# Reshaping a nanobody against an ADF-H domain protein

The starting design was a 113-residue nanobody, modelled against strands and nearby loops of a molluscan ADF-H domain-containing protein. All structures and outcomes here are computed predictions, untested by experiment.

Target sequence: MASGVAVSDECIRVYDEIKMGHQWLYIIYRVSEDLRTIIVEEKAGHDKTYQDFVARLKQAEAKRQCRYAVFDVRFIQNDVPQERLAFFLWSPDMATIKQKMIYTSSKQALRNKMRGIHAEIQCTEDSDLTMSNILERICSKYT

Starting nanobody: DVQLVESGGGLVQPGGSLRLSCAASESNFSGYIMAWYRQGPGEQRELVAVIFSSGVTIYADSVKGRFTISRDNAKNMVYLLMSNLRPEDTAVYYCNRAADGPWGQGTQVTVSS

Here is the predicted structure of the unmutated complex.
Amino acid sequence: MASGVAVSDECIRVYDEIKMGHQWLYIIYRVSEDLRTIIVEEKAGHDKTYQDFVARLKQAEAKRQCRYAVFDVRFIQNDVPQERLAFFLWSPDMATIKQKMIYTSSKQALRNKMRGIHAEIQCTEDSDLTMSNILERICSKYT
Amino acid sequence: DVQLVESGGGLVQPGGSLRLSCAASESNFSGYIMAWYRQGPGEQRELVAVIFSSGVTIYADSVKGRFTISRDNAKNMVYLLMSNLRPEDTAVYYCNRAADGPWGQGTQVTVSS
Repeated sequence: MASGVAVSDECIRVYDEIKMGHQWLYIIYRVSEDLRTIIVEEKAGHDKTYQDFVARLKQAEAKRQCRYAVFDVRFIQNDVPQERLAFFLWSPDMATIKQKMIYTSSKQALRNKMRGIHAEIQCTEDSDLTMSNILERICSKYT
Repeated sequence: DVQLVESGGGLVQPGGSLRLSCAASESNFSGYIMAWYRQGPGEQRELVAVIFSSGVTIYADSVKGRFTISRDNAKNMVYLLMSNLRPEDTAVYYCNRAADGPWGQGTQVTVSS
């Protein structure tokens, strides 16, 4: 492990729920306050929206913190409807240096537990979080 | 390996309603995205309505507010309730697993002016 941060068993269980059953719209992960463990912060059902997801990321930004997330992106391409899991590293510019360092160094430990991610997206500012930008990155990754 | 049988089409007056049905012979039906497509005379097949495995629905702009897609996973059925029908809705309607695999025969919907 690059940082030595552990991944909680709940992170794996909840990821399997979104991957296998599309049970959740999104999952938000964070590093615990003692900086030793990646934990699930929130799992949200399909009654929520992308705007609700962005609002949760902005709450972390207000605390100068990073987050990881998985979002179940639904779209239509060439008249074919699709569902794709996108992994987010939310690393806002105002996050502390310590936050940015621990999230960057711990990412691979979490990602190693997440088979079936179609795109990994790093976001640092509001313009990175528009749905049109996310869709471009998901669709272009399969060329 | 998947059979999809559409039914419920017919001749209807403008402003009328029809309910289309799709029977699927799929063992893991609840895990699939299901969709209705249509093909008008001399036109390419186009997507009309989608129901995702989560139950979320999406519609083509031309039918939004008039058509409703639904599914019954216990019966392996997909439905399309069509209301306020217009002559331009005239087409053969097909259900499909997100344009995957073989197409059925479809069901003809004719809206007379």

Numbering runs sequentially along each chain, without an antibody scheme. The binder's Ile33 (CDR1), Val50 and Phe52 (CDR2), and Ala98 (CDR3) gathered around target Pro81. CDR2 also reached target His46, Arg74, Ile76 and Glu83. From the framework, Tyr37 and Leu47 hydrogen-bonded to target Asp79.

Each round altered the best design so far, called the incumbent.

## Round 1: p.Ser53Leu

Binder Ser53, in CDR2, hydrogen-bonded to target Glu83. With p.Ser53Leu, predicted affinity rose, and the variant became the incumbent.

Leu53 rested against target His22 while holding Glu83 through its backbone. Binder Ser54 gained a hydrogen bond to Glu83 and Phe52 reached target Gln82, though binder Ile58 eased away from target Ile76. The larger, nonpolar side chain probably added useful packing while Glu83 kept its polar partners.

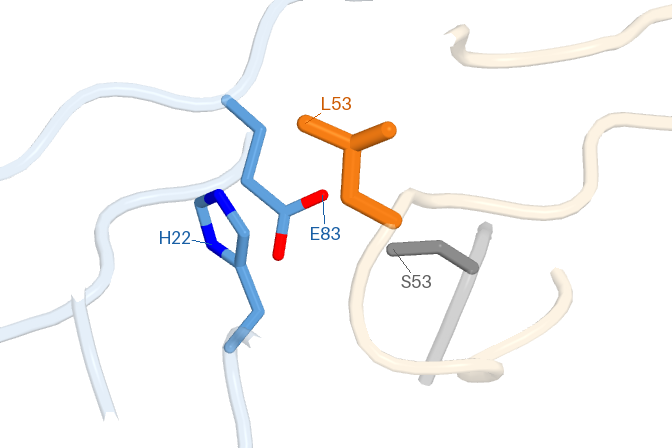
The p.Ser53Leu change beside target His22 and Glu83, with the old side chain gray, the new one orange and target residues blue. Each close-up shows one of several predicted models, with close polar atoms joined by dashes; some don't hold up in repeat predictions, and the text doesn't count them.

## Round 2: p.Thr57Ile

Binder Thr57, also in CDR2, had no steady contact with the target. The p.Thr57Ile change seemed to help predicted binding and was carried forward alongside Leu53.

Ile57 made no steady contact either, so the contacts do not explain the gain.

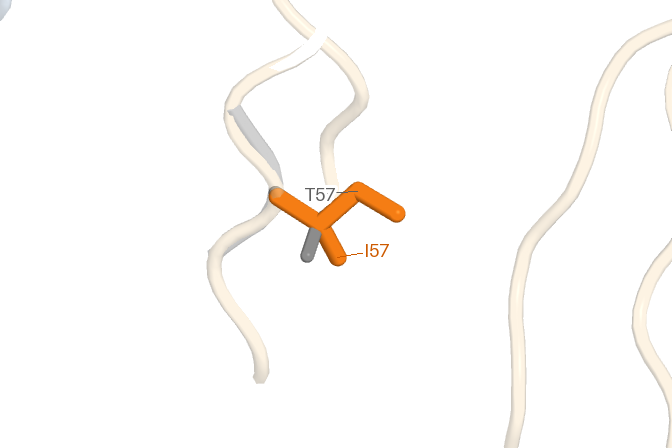
The p.Thr57Ile change, with no target residue near enough to draw.

## Round 3: p.Phe52Tyr and p.Gly101Ser

Binder Phe52 lay against target Arg74, Pro81, Gln82 and Glu83, whereas Gly101 in CDR3 had no lasting target contact. In the prediction, the variant with p.Phe52Tyr and p.Gly101Ser seemed to bind far less strongly than the incumbent, and it was dropped.

No reliable binding arrangement emerged, and this pair alone could not show which change was responsible.

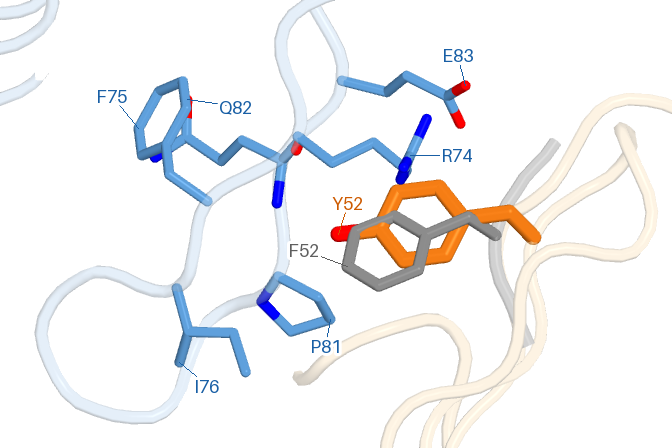
The p.Phe52Tyr change overlaid on the earlier pose, near target Arg74, Pro81, Gln82 and Glu83.

## Round 4: p.Val50Phe and p.Phe52Ile

These changes moved the aromatic ring between two CDR2 positions that both touched target Pro81. In silico, affinity declined steeply relative to the incumbent.

The variant could not be placed with confidence. Crowding at position 50, loss of the ring at 52, or both may have spoiled the fit.

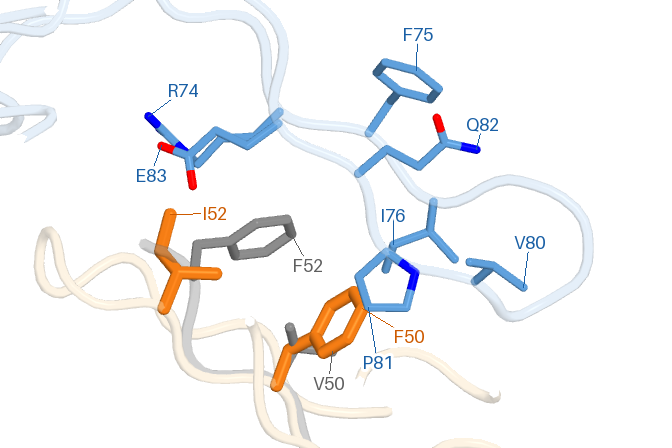
The p.Val50Phe and p.Phe52Ile changes overlaid on the earlier pose, near target Arg74, Ile76, Pro81 and Glu83.

## Round 5: p.Phe52Arg and p.Val56Gln

Binder Phe52 and Val56 both touched target Arg74, and Val56 also met target His46. Together, p.Phe52Arg and p.Val56Gln greatly weakened predicted binding and were discarded.

The binder's position became uncertain. A positive charge near Arg74 may have been unwelcome, but neither change was tested alone.

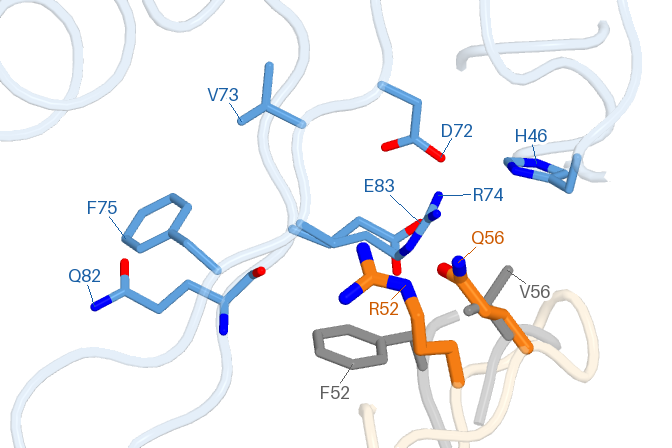
The p.Phe52Arg and p.Val56Gln changes overlaid on the earlier pose, near target His46, Arg74 and Glu83.

## Round 6: p.Phe52Tyr

This change simply added a hydroxyl to the binder ring lying against target Arg74 and Pro81 through Glu83. Computationally, the variant bound very unfavorably compared with the incumbent.

It had no trustworthy pose, so tyrosine alone could account for round 3. Perhaps the hydroxyl was hard to accommodate with the surrounding binder sequence as it stood.

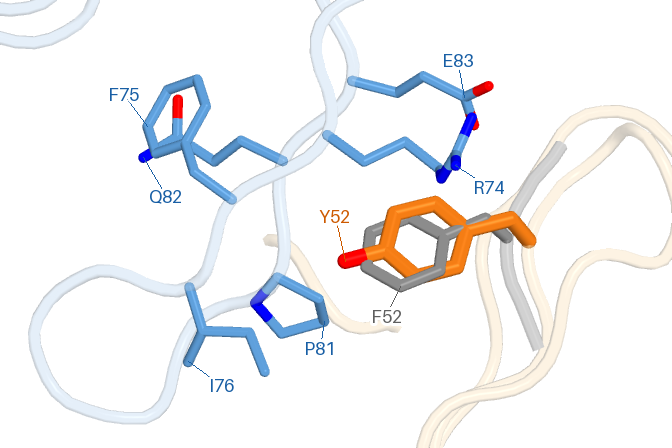
The lone p.Phe52Tyr change overlaid on the earlier pose, near target Arg74, Pro81, Gln82 and Glu83.

## Round 7: p.Phe52Gly

Glycine removed the same binder side chain altogether. With p.Phe52Gly, predicted affinity fell far below the incumbent's.

No convincing complex formed, plausibly because glycine offered nothing to replace the ring's broad contact with the target's strands.

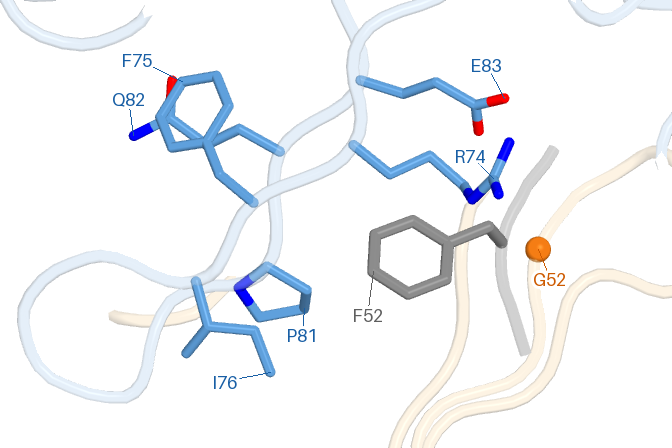
The p.Phe52Gly change overlaid on the earlier pose, near target Arg74, Pro81, Gln82 and Glu83.

## Round 8: p.Ile33Leu

In the incumbent, Ile33 of CDR1 leaned on target Pro81 and Gln82. The p.Ile33Leu change seemed to hurt predicted binding badly and was not kept.

Leu33 retained both contacts and added target Glu83, while binder Ile58 regained target Ile76. However, binder Ser54 lost both its hydrogen bonds to Glu83, and Phe52 lost Gln82. Moving the side chain's branch point may have disturbed the neighboring CDR2 interactions.

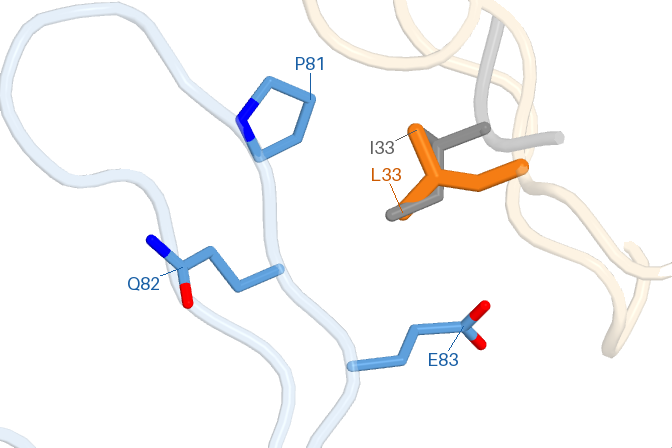
The p.Ile33Leu change beside target Pro81, Gln82 and Glu83.

## Round 9: p.Ile58Leu

Binder Ile58, in CDR2, only grazed target Ile76. As modelled, the p.Ile58Leu variant seemed to bind about as strongly as the incumbent, which stayed in place.

Leu58 had no steady target contact, suggesting that the glancing touch had been worth little.

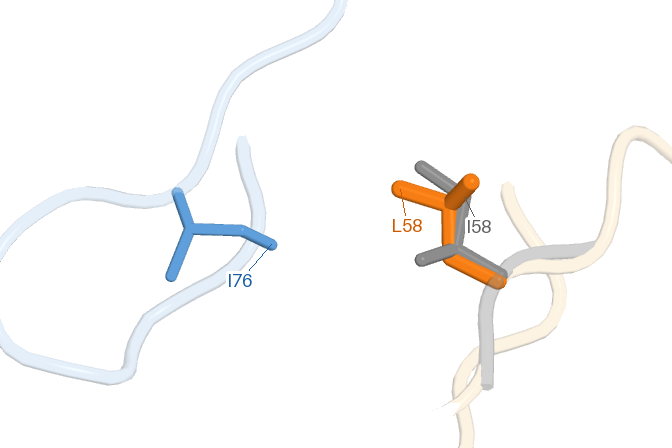
The p.Ile58Leu change beside target Ile76.

## Round 10: p.Ser54Ile

Binder Ser54 sat against target His46 and hydrogen-bonded to Glu83 through both backbone and side chain. In silico, the p.Ser54Ile variant's affinity dropped sharply relative to the incumbent.

Its placement was unreliable. Isoleucine lacks serine's hydroxyl and probably put too much nonpolar bulk beside the target's carboxylate.

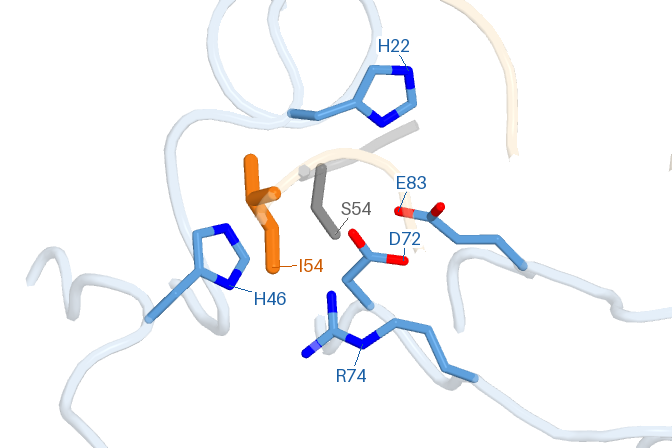
The p.Ser54Ile change near target His22, His46, Asp72, Arg74 and Glu83.

## Round 11: p.Phe52Met

A flexible, nonpolar chain replaced the binder ring beside target Arg74 and Pro81. The p.Phe52Met change severely weakened predicted binding and was set aside.

The pose shifted, and Met52 met target Leu135 and Cys139, outside the original site. Hydrophobic character alone apparently could not stand in for the flat ring.

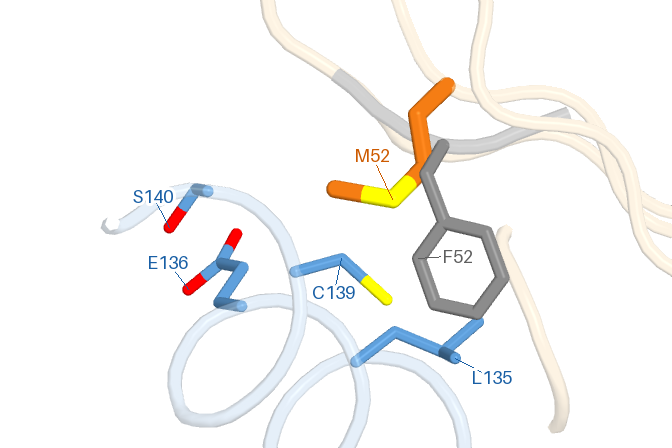
The p.Phe52Met change near target Leu135 and Cys139, with the old binder overlaid on the new pose.

## Round 12: p.Val56Glu

Binder Val56 nestled against target His46 and Arg74. Computationally, the binder carrying p.Val56Glu bound unfavorably compared with the incumbent.

Glu56 formed a salt bridge with Arg74, and binder Ile58 regained target Ile76. But position 56 lost His46, and binder Ser54 lost its side-chain hydrogen bond to target Glu83. The new charge pair probably did not repay those losses and the cost of shedding water.

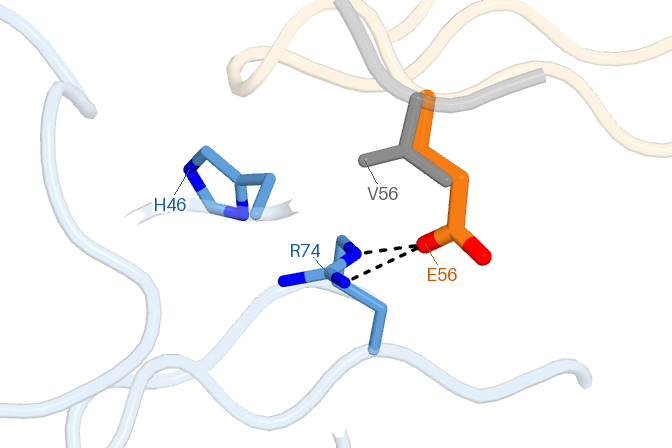
The p.Val56Glu change beside target His46 and Arg74.

## Round 13: p.Phe52Tyr and p.Ala98Asn

Binder Phe52 and CDR3's Ala98 both touched target Pro81. With p.Phe52Tyr and p.Ala98Asn, predicted affinity fell far below the incumbent's.

No dependable pose emerged. Asn98 did not rescue the tyrosine, and its own effect remained unknown.

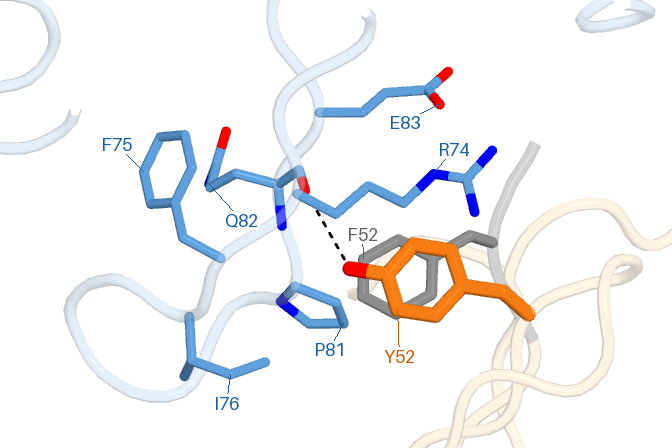
The p.Phe52Tyr change near target Arg74, Pro81, Gln82 and Glu83.

## Round 14: p.Phe52Tyr and p.Ile58Asp

Tyrosine again replaced the binder ring on target Pro81, while aspartate replaced the isoleucine that brushed target Ile76. The pair seemed to help predicted binding, and both changes entered the incumbent.

Tyr52 kept all four of phenylalanine's target partners. Asp58 made no steady target contact, and binder Leu47 stopped packing against target Asp79. Comparison with round 6 shows that Asp58 made tyrosine acceptable, although the contacts do not reveal how. Asp58 was never tried alone, so whether tyrosine itself added anything is unknown.

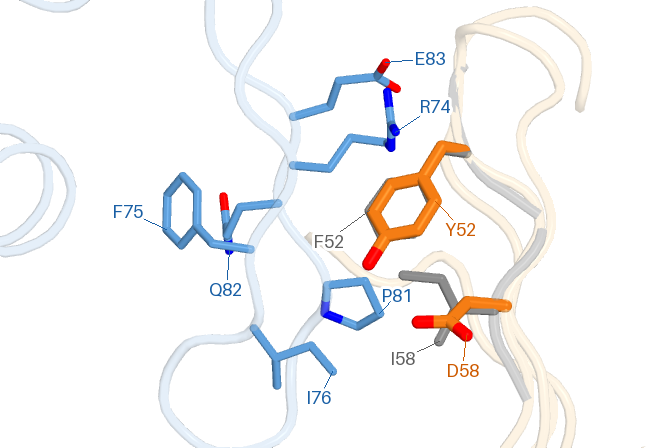
The p.Phe52Tyr and p.Ile58Asp changes near target Arg74, Ile76, Pro81 and Glu83.

## Round 15: p.Asn28Lys

Binder Asn28, in CDR1, had no persistent target contact. The p.Asn28Lys variant was predicted to bind about as strongly as the incumbent and was not adopted.

Lys28 likewise found no partner, so its charge probably lay too far from the target to matter.

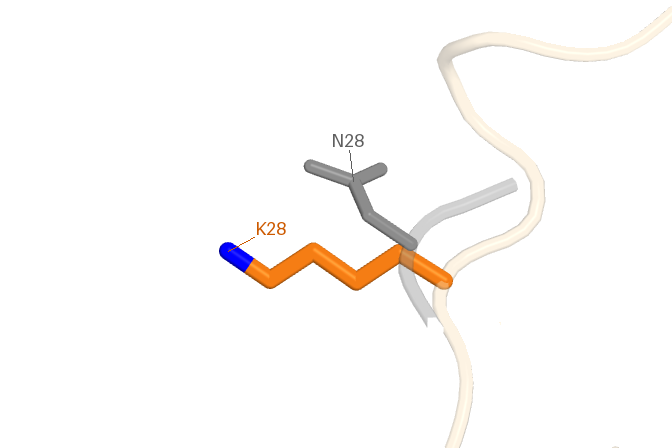
The p.Asn28Lys change, with no target residue close enough to show.

## What the predictions favor

The best design came from round 14 and carried p.Phe52Tyr, p.Ser53Leu, p.Thr57Ile and p.Ile58Asp. It was predicted to bind far better than the starting nanobody, with a confidently modelled interface.

Final nanobody: DVQLVESGGGLVQPGGSLRLSCAASESNFSGYIMAWYRQGPGEQRELVAVIYLSGVIDYADSVKGRFTISRDNAKNMVYLLMSNLRPEDTAVYYCNRAADGPWGQGTQVTVSS

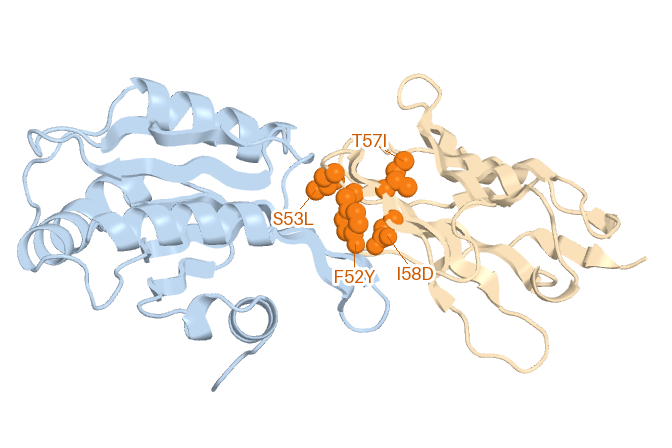
The final complex, with the target pale blue, the binder pale orange and side chains that differ from the start as orange spheres.

The predictions favor a binder that surrounds target Pro81 with Ile33, Val50, Ala98 and an aromatic ring at position 52. Phenylalanine served there, while tyrosine worked only alongside Asp58. They also favor leucine at binder position 53 against target His22, a small hydrogen-bonding serine at 54 for target Glu83, and a compact, nonpolar valine at 56 against target His46 and Arg74. Framework Tyr37 and Leu47 complete the interface at target Asp79 and Ile76, and binder Ile57 is preferred despite making no steady contact.

The changes to avoid are removing the ring at 52, swapping Ile33 for leucine, putting nonpolar bulk at 54, and trading Val56 for glutamate to gain a salt bridge. New contacts did not improve predicted binding when they came at the expense of Ser54's hydrogen bonding to target Glu83.